Student: The target is the replication terminator protein from Eubacterium, possibly a single domain of it, and the binder is a 63-residue minibinder.

Target: MKLNEIGNGGLQEVYDLAEKKIIENAKDPNTEYKANRKITVELKFKMDENREVINLEYSVKPTLAPVKSNSTNLHLYKDTEGEYNMKEIGNHIPGQEKMKIDNVVSMEREAK

Starting design: SIDIELKPDPEKGEVTARLTATVEDDLRRFAELLNAALDAVDEAGPESAFEAVEEAFRRASRS

Backbone model:
């Protein structure tokens, strides 16, 4: 039997999808170019008691490179109530403080 | 290179093979090795399935 025949071509299809994801990840400039990208194929052969039928379970998993880290600079300041707050340096566009708000909300949910 | 991990379980009548290739390896060669191992299992037939699976993937790991 051939790789492309298993599962009526199902194994080949999931292999090709995993390979495509790896290629797209490797081409993405936002990911590390020198990273351990992997493709893992798992085959499980199960035989019946009469040794007449083999069931084959299969799966394919890609392991991708992470997105490169980025940085920004934050200004730590003390408000009029004496509590510390943070603001991005050089960001002066009205309504563009969403990053601070989103992070605070997320942290409060985990702390609770 | 290609990493091959075999886990036979005769009590369950199972053999699991996990094959992992790093992208820096030749992915075409990886697919060819998988096909060669599957052909060896198929040629052995169901009477020798466990031994054939173990030998086929063990042989692939030596190359």
């Amino acid at each position: 039997m051939k790789l492309n025949e298993i599962g009526n071509g199902g194994l080949q299809e999931v292999y090709d999808l995993a390979e495509k994801k790896i290629i797209e990840n490797a081409k993405d400039p936002n990911t590390e170019y020198k990273a351990n990208r992997k493709i893992t194929v798992e085959l499980k052969f199960k035989m019946d008691e009469n040794r007449e039928v083999i069931n084959l379970e299969y799966s394919v998993k890609p392991t991708l490179a992470p997105v490169k880290s980025n940085s920004t600079n934050l200004h730590l300041y003390k408000d009029t109530e004496g509590e510390y707050n943070m603001k991005e340096i050089g960001n002066h566009i009205p309504g563009q403080e969403k990053m601070k708000i989103d992070n605070v909300v997320s942290m409060e949910r985990e702390a609770k | 290179s290609i990493d091959i991990e075999l886990k036979p379980d005769p009590e369950k009548g199972e053999v699991t093979a996990r094959l992992t290739a790093t992208v820096e390896d030749d992915l075409r060669r990886f697919a060819e090795l998988l096909n060669a191992a599957l052909d060896a299992v198929d040629e052995a037939g169901p009477e020798s399935a466990f031994e054939a699976v173990e030998e086929a993937f063990r042989r692939a790991s030596r190359s």

How does the starting design sit?

Tutor: The prediction cannot place it on the target with any confidence. Every structure and outcome here is computed, with no assay behind it.

Student: The first mutant is T22G/A44P, in the binder's second strand and a loop, with no reliable starting contacts. In which direction does it push binding?

Tutor: Upward, as predicted, so it becomes the running best. G22 only grazes target R37 and K38, and P44 makes no lasting contact. Any benefit may come from backbone shape, since glycine is flexible and proline rigid.

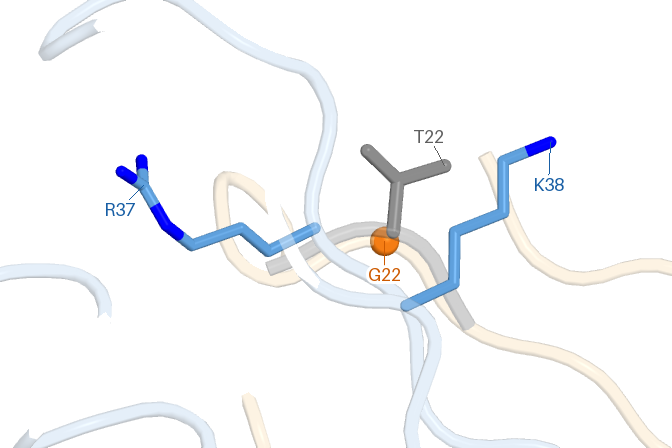
T22G near target R37 and K38, with the old side chain gray, the new one orange and target residues blue. Only one of the repeated predictions is pictured each time, with dashes for its possible hydrogen bonds; the text goes by what most predictions agree on, which may be fewer bonds.

Student: A31, in the first helix, has no stable contact. True or false: relative to the running best, A31V would favor binding.

Tutor: True, in the model, and it is kept. V31 packs against target L3 and Y15, which the larger hydrophobic side chain probably reaches more easily.

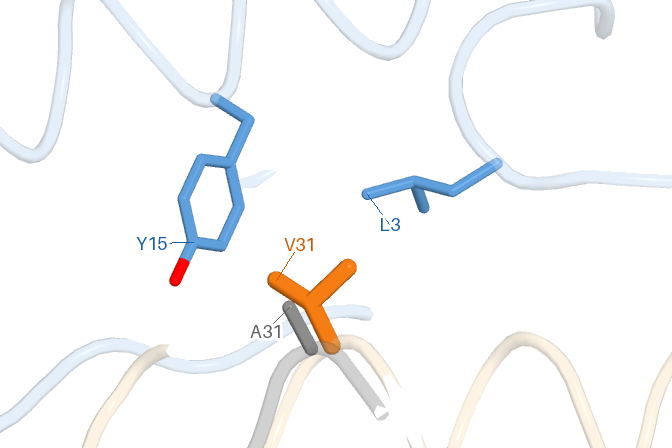
A31V beside target L3 and Y15.

Student: D3, in the first strand, makes no contact, while helical L34 and V53 rest on target V41 and F45 respectively. Would D3Q/L34I/V53M be an upgrade?

Tutor: Yes, a predicted upgrade, and all three carry forward. Q3 stays clear, M53 keeps target F45, and I34 touches both target L3 and V41. Binder L38 gains packing as V31 loses it, so the hydrophobic fit may improve overall.

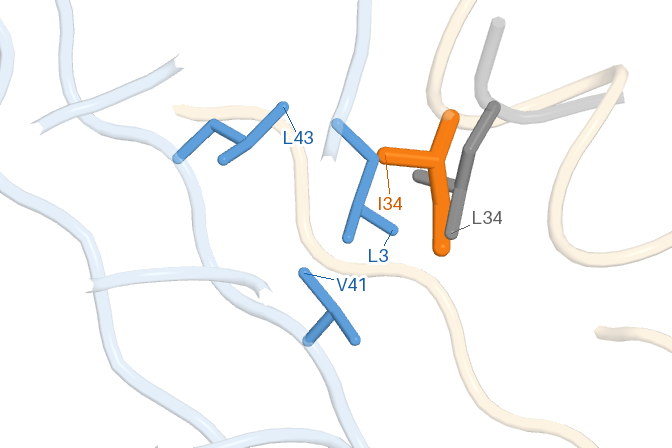
L34I beside target L3, V41 and L43.

Student: Strand residue R18 lies against target T40 and salt-bridges to E42. Helical A37 brushes target L43 and F45. Would R18M/A37Y compromise the binder's hold?

Tutor: Yes, severely, by prediction. Y37 packs on those same residues, but M18 loses the salt bridge. Either the missing charge or the added bulk could be responsible.

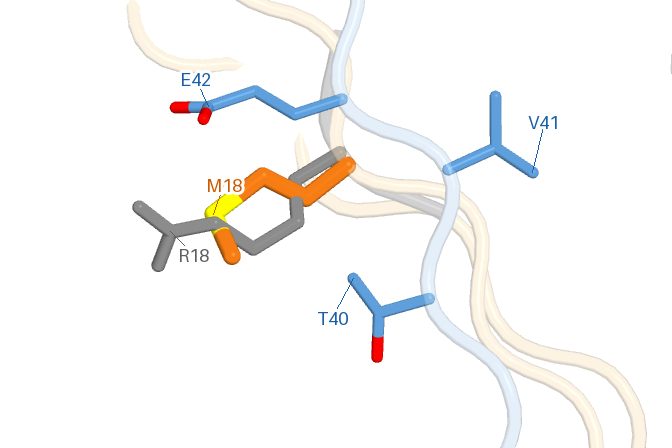
R18M beside target T40, V41 and E42.

Student: Loop residue V23 touches target I22 and R37, A49 in the second helix skims target M47, and terminal S63 is free. Does V23M/A49Q/S63Q render the binder less effective?

Tutor: No, it is predicted to be about equally effective, and the running best stands. M23 also reaches target A26, but Q49 makes only glancing contacts and Q63 none.

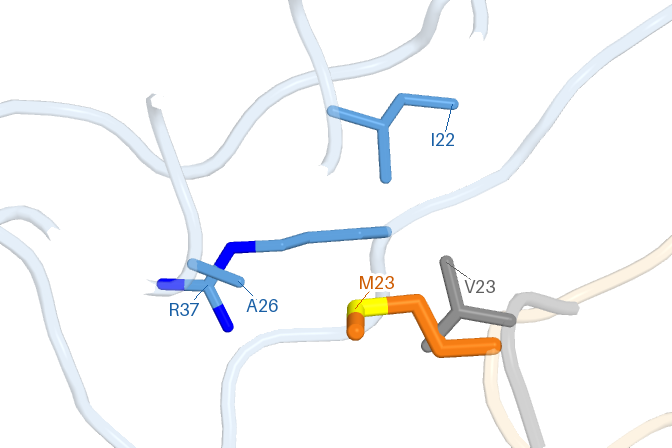
V23M beside target I22, A26 and R37.

Student: In the first helix, L38 packs against target M1, K2, I6 and L43, D39 hydrogen-bonds to the target M1 backbone, and V41 meets target F45. Can I order L38R/D39T/V41K without worrying about losing binding?

Tutor: No, predicted binding drops sharply, and no reliable pose remains. Two positive charges replace hydrophobic side chains, probably a poor match for this largely nonpolar patch.

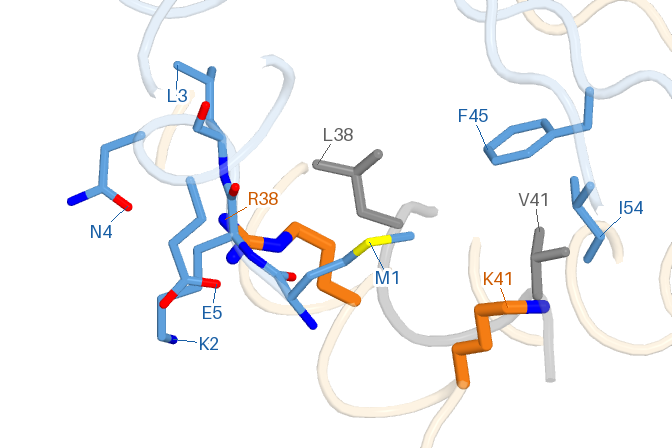
L38R and V41K laid onto the earlier pose, near target M1, K2, L3, F45 and I54.

Student: A49 just brushes target M47. In which direction does A49S push binding?

Tutor: Downward, in the prediction. S49 makes the same faint contact, and others shift both ways. The contacts don't explain the loss, particularly as the earlier mutant with polar Q49 holds level.

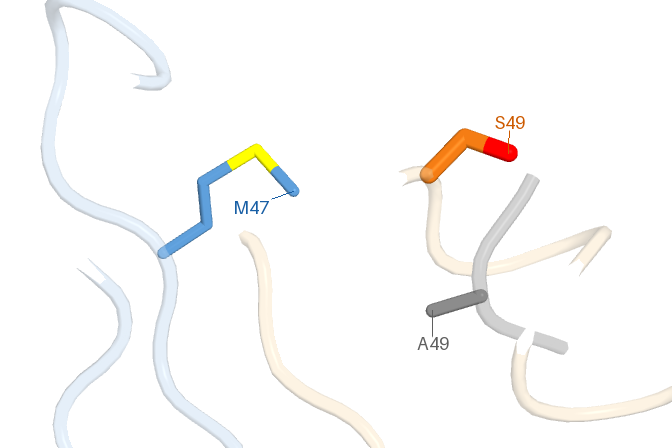
A49S beside target M47.

Student: Strand residue A21 pairs with the backbone of target I39. In the first helix, L27 grazes target Y15 and E19, while N35 touches target K2 and hydrogen-bonds to the L3 backbone. True or false: A21D/L27N/N35W would favor binding.

Tutor: False; it is expected to disfavor binding strongly, leaving the pose uncertain. Aspartate suits strands poorly, and tryptophan may be too bulky to preserve asparagine's hydrogen bond, but no single cause is isolated.

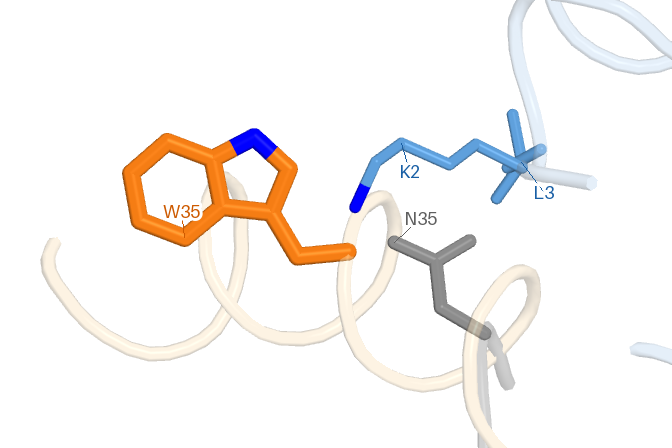
N35W laid onto the earlier pose, beside target K2 and L3.

Student: Strand residue E14 rests on target K46, and V41 on target F45. Suppose someone swapped in E14D/V41K. Would that be an upgrade?

Tutor: No, a predicted downgrade. D14 keeps its contact, and K41 touches target M1 and F45. Both mutants with K41 lose ground, suggesting that charge fits poorly here, though this one stays docked.

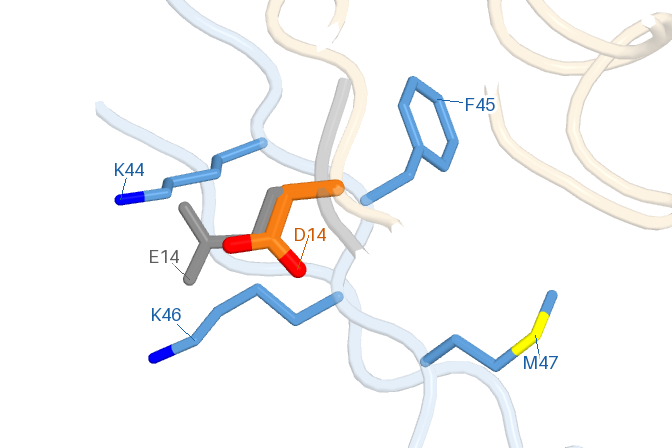
E14D near target K44, F45, K46 and M47.

Student: R18 has its salt bridge to target E42, V23 touches target I22 and R37, and A37 skims target L43 and F45. Would R18Q/V23I/A37R compromise the hold?

Tutor: Yes, the modelled hold weakens greatly. I23 keeps valine's contacts, Q18 offers target E42 a hydrogen bond instead of a salt bridge, and binder R37 finds no partner. Again, losing R18 is confounded with enlarging A37.

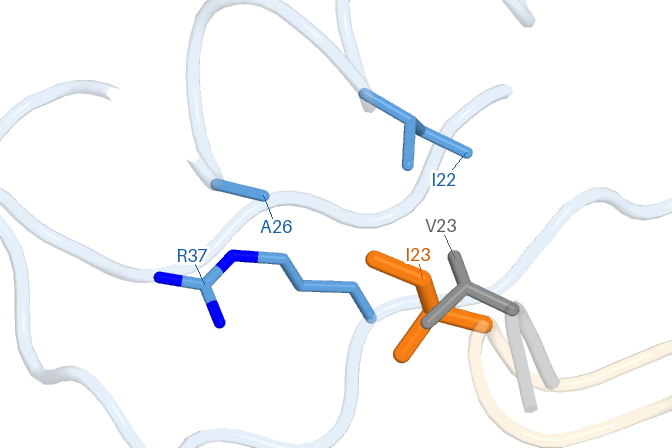
V23I beside target I22, A26 and R37.

Student: Strand residue L19 pairs with the backbone of target V41, and D39 bonds to that of target M1. Does L19R/D39Y render the binder less effective?

Tutor: Yes, far less effective by prediction, with no dependable pose. Arginine may bury a charge among hydrophobic residues. This mutant also shares the loss of D39 with another that fails to dock confidently.

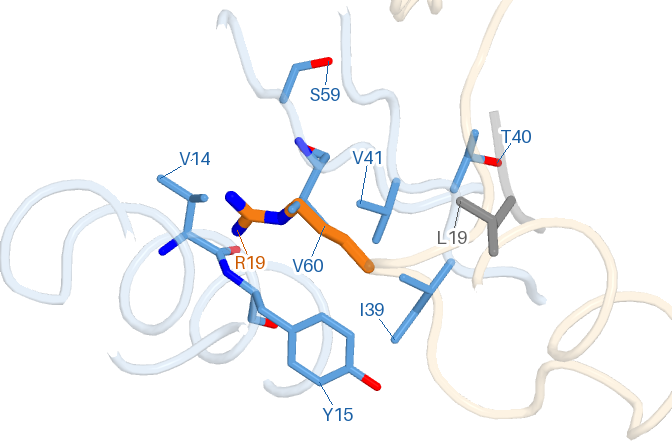
L19R laid onto the earlier pose, near target V14, Y15, I39 and V41.

Student: In the strand, A17 pairs with target L43, and T20 touches target K38 and hydrogen-bonds to T40. Loop residue P44 meets target R51. Can I order A17E/T20D/P44Y without worry?

Tutor: No, computed binding falls steeply and the placement becomes unreliable. Two new acids may upset the strand pairing, or the loop may need its proline.

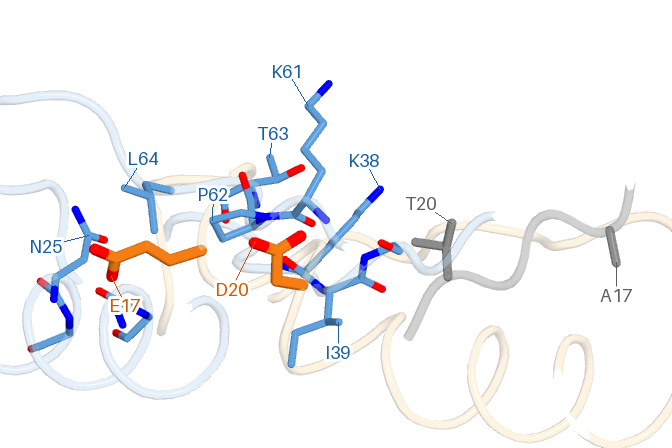
T20D and A17E laid onto the earlier pose, with target K38, I39 and T40 among the nearby residues.

Student: V23 touches target I22 and R37, L27 grazes target Y15 and E19, and V41 meets target F45. In which direction does V23M/L27K/V41G push binding?

Tutor: Upward, by prediction, giving a new running best. M23 adds target A26, while G41 only skims target F45 and I54. K27 lies against target Y15 and salt-bridges to E19. Lysine's long stem and charged tip suit that pair and plausibly help, especially as the earlier M23 mutant gains nothing.

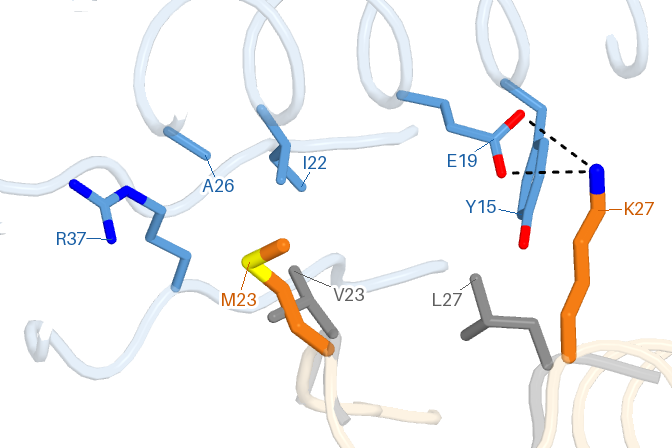
V23M and L27K beside target Y15, E19, I22, A26 and R37.

Student: Helical E32 and S48 and tail residue R62 make no lasting contacts. True or false: E32R/S48E/R62S would favor binding.

Tutor: False; predicted binding is essentially unaffected, so they are not kept. The replacements also stay off the target, which probably explains it.

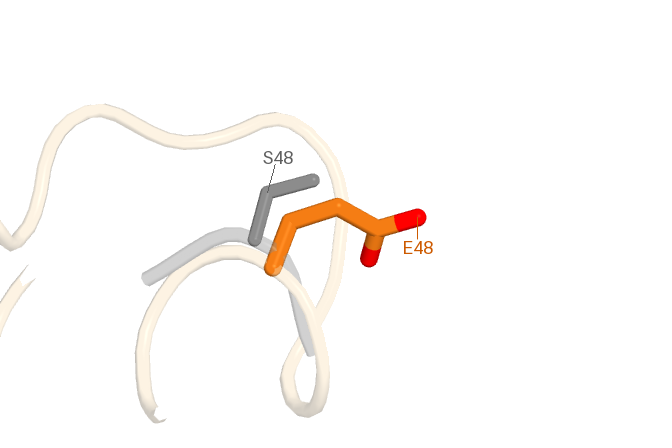
S48E, with no target residue close enough to draw.

Student: R28 and E54, one in each helix, also lack stable contacts. Would R28E/E54L be an upgrade?

Tutor: No, more of a wash in the model, and the running best stays. Neither new residue engages the target, so even reversing a charge seems to matter little.

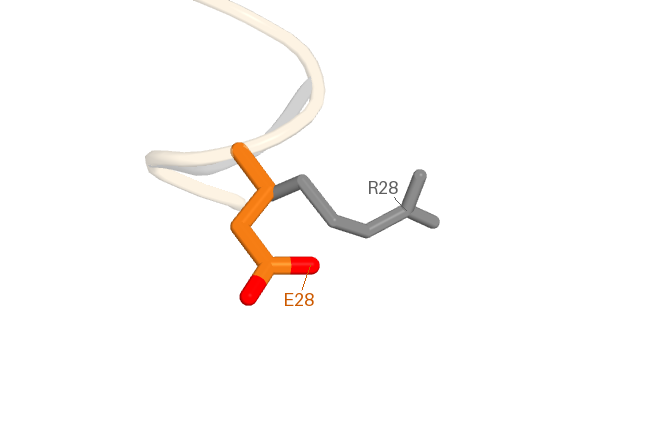
R28E, with no target residue close enough to draw.

Student: In the loop between the helices, D42 brushes target I54 and G45 brushes target M47. Would D42A/G45T compromise the hold?

Tutor: Unlikely; the hold is predicted to tighten, and both are kept. A42 still only grazes target I54, but T45 and P44 now pack against target R51, P46 against target M47, and V15 against target F45. The loop may be seating more snugly.

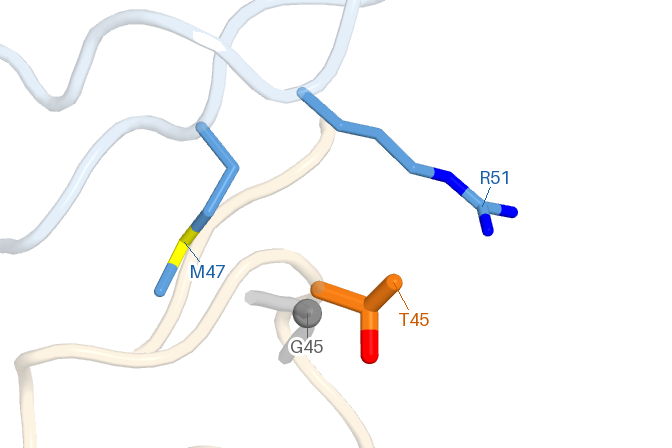
G45T beside target M47 and R51.

Student: K27 touches target Y15 and salt-bridges to E19, and A37 skims target L43 and F45. Does K27E/A37Q render the binder less effective?

Tutor: Yes, much less effective in the prediction, which no longer settles on a pose. E27 would likely repel target E19, though every mutant enlarging A37 also does badly.

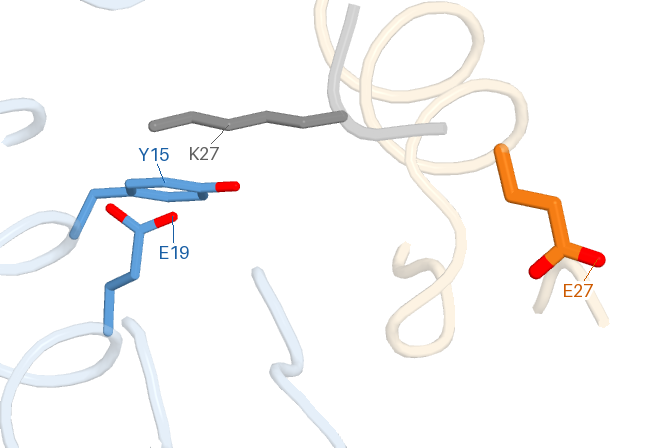
K27E laid onto the earlier pose, beside target Y15 and E19.

Student: Which design is best overall?

Tutor: The one completed by D42A/G45T, which also carries T22G/A44P, A31V, D3Q/L34I/V53M and V23M/L27K/V41G. It docks confidently and is predicted to bind far better than the start.

Its sequence: SIQIELKPDPEKGEVTARLTAGMEDDKRRFVELINAALDAGAEPTPESAFEAMEEAFRRASRS

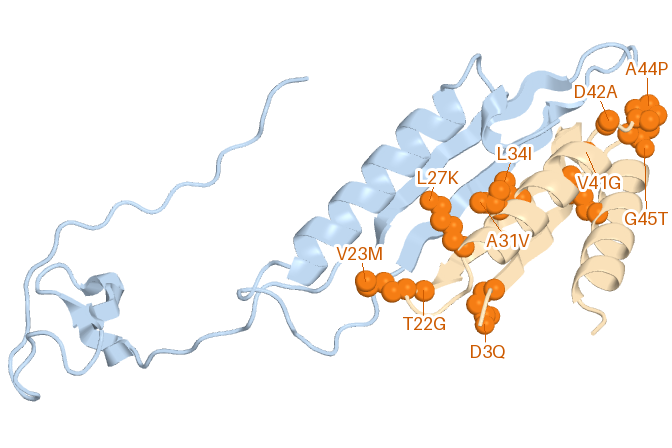
The whole final complex, with the target pale blue, the binder pale orange and side chains that differ from the start as orange spheres.

Student: What does this target want from a binder?

Tutor: The predictions favor a strand, binder residues 13 to 21, whose backbone pairs with target I39 through M47. Hydrophobic F30, I34, L38 and M53 cover target L3, I6, Y15, V41, L43 and F45, while M23 reaches target I22 and A26.

Around that core, they favor positive residues at binder positions 18 and 27, facing target E42 and E19. Polar T20 hydrogen-bonds to target T40, and N35 and D39 to the backbone at the target's N-terminus. Compact P44, T45 and P46 sit against target R51 and M47.

They argue against enlarging binder A37, introducing serine at 49, or putting charges at 17, 19, 20, 21, 38 or 41. Apart from serine 49, those warnings come from combined substitutions, so the individual blame remains uncertain.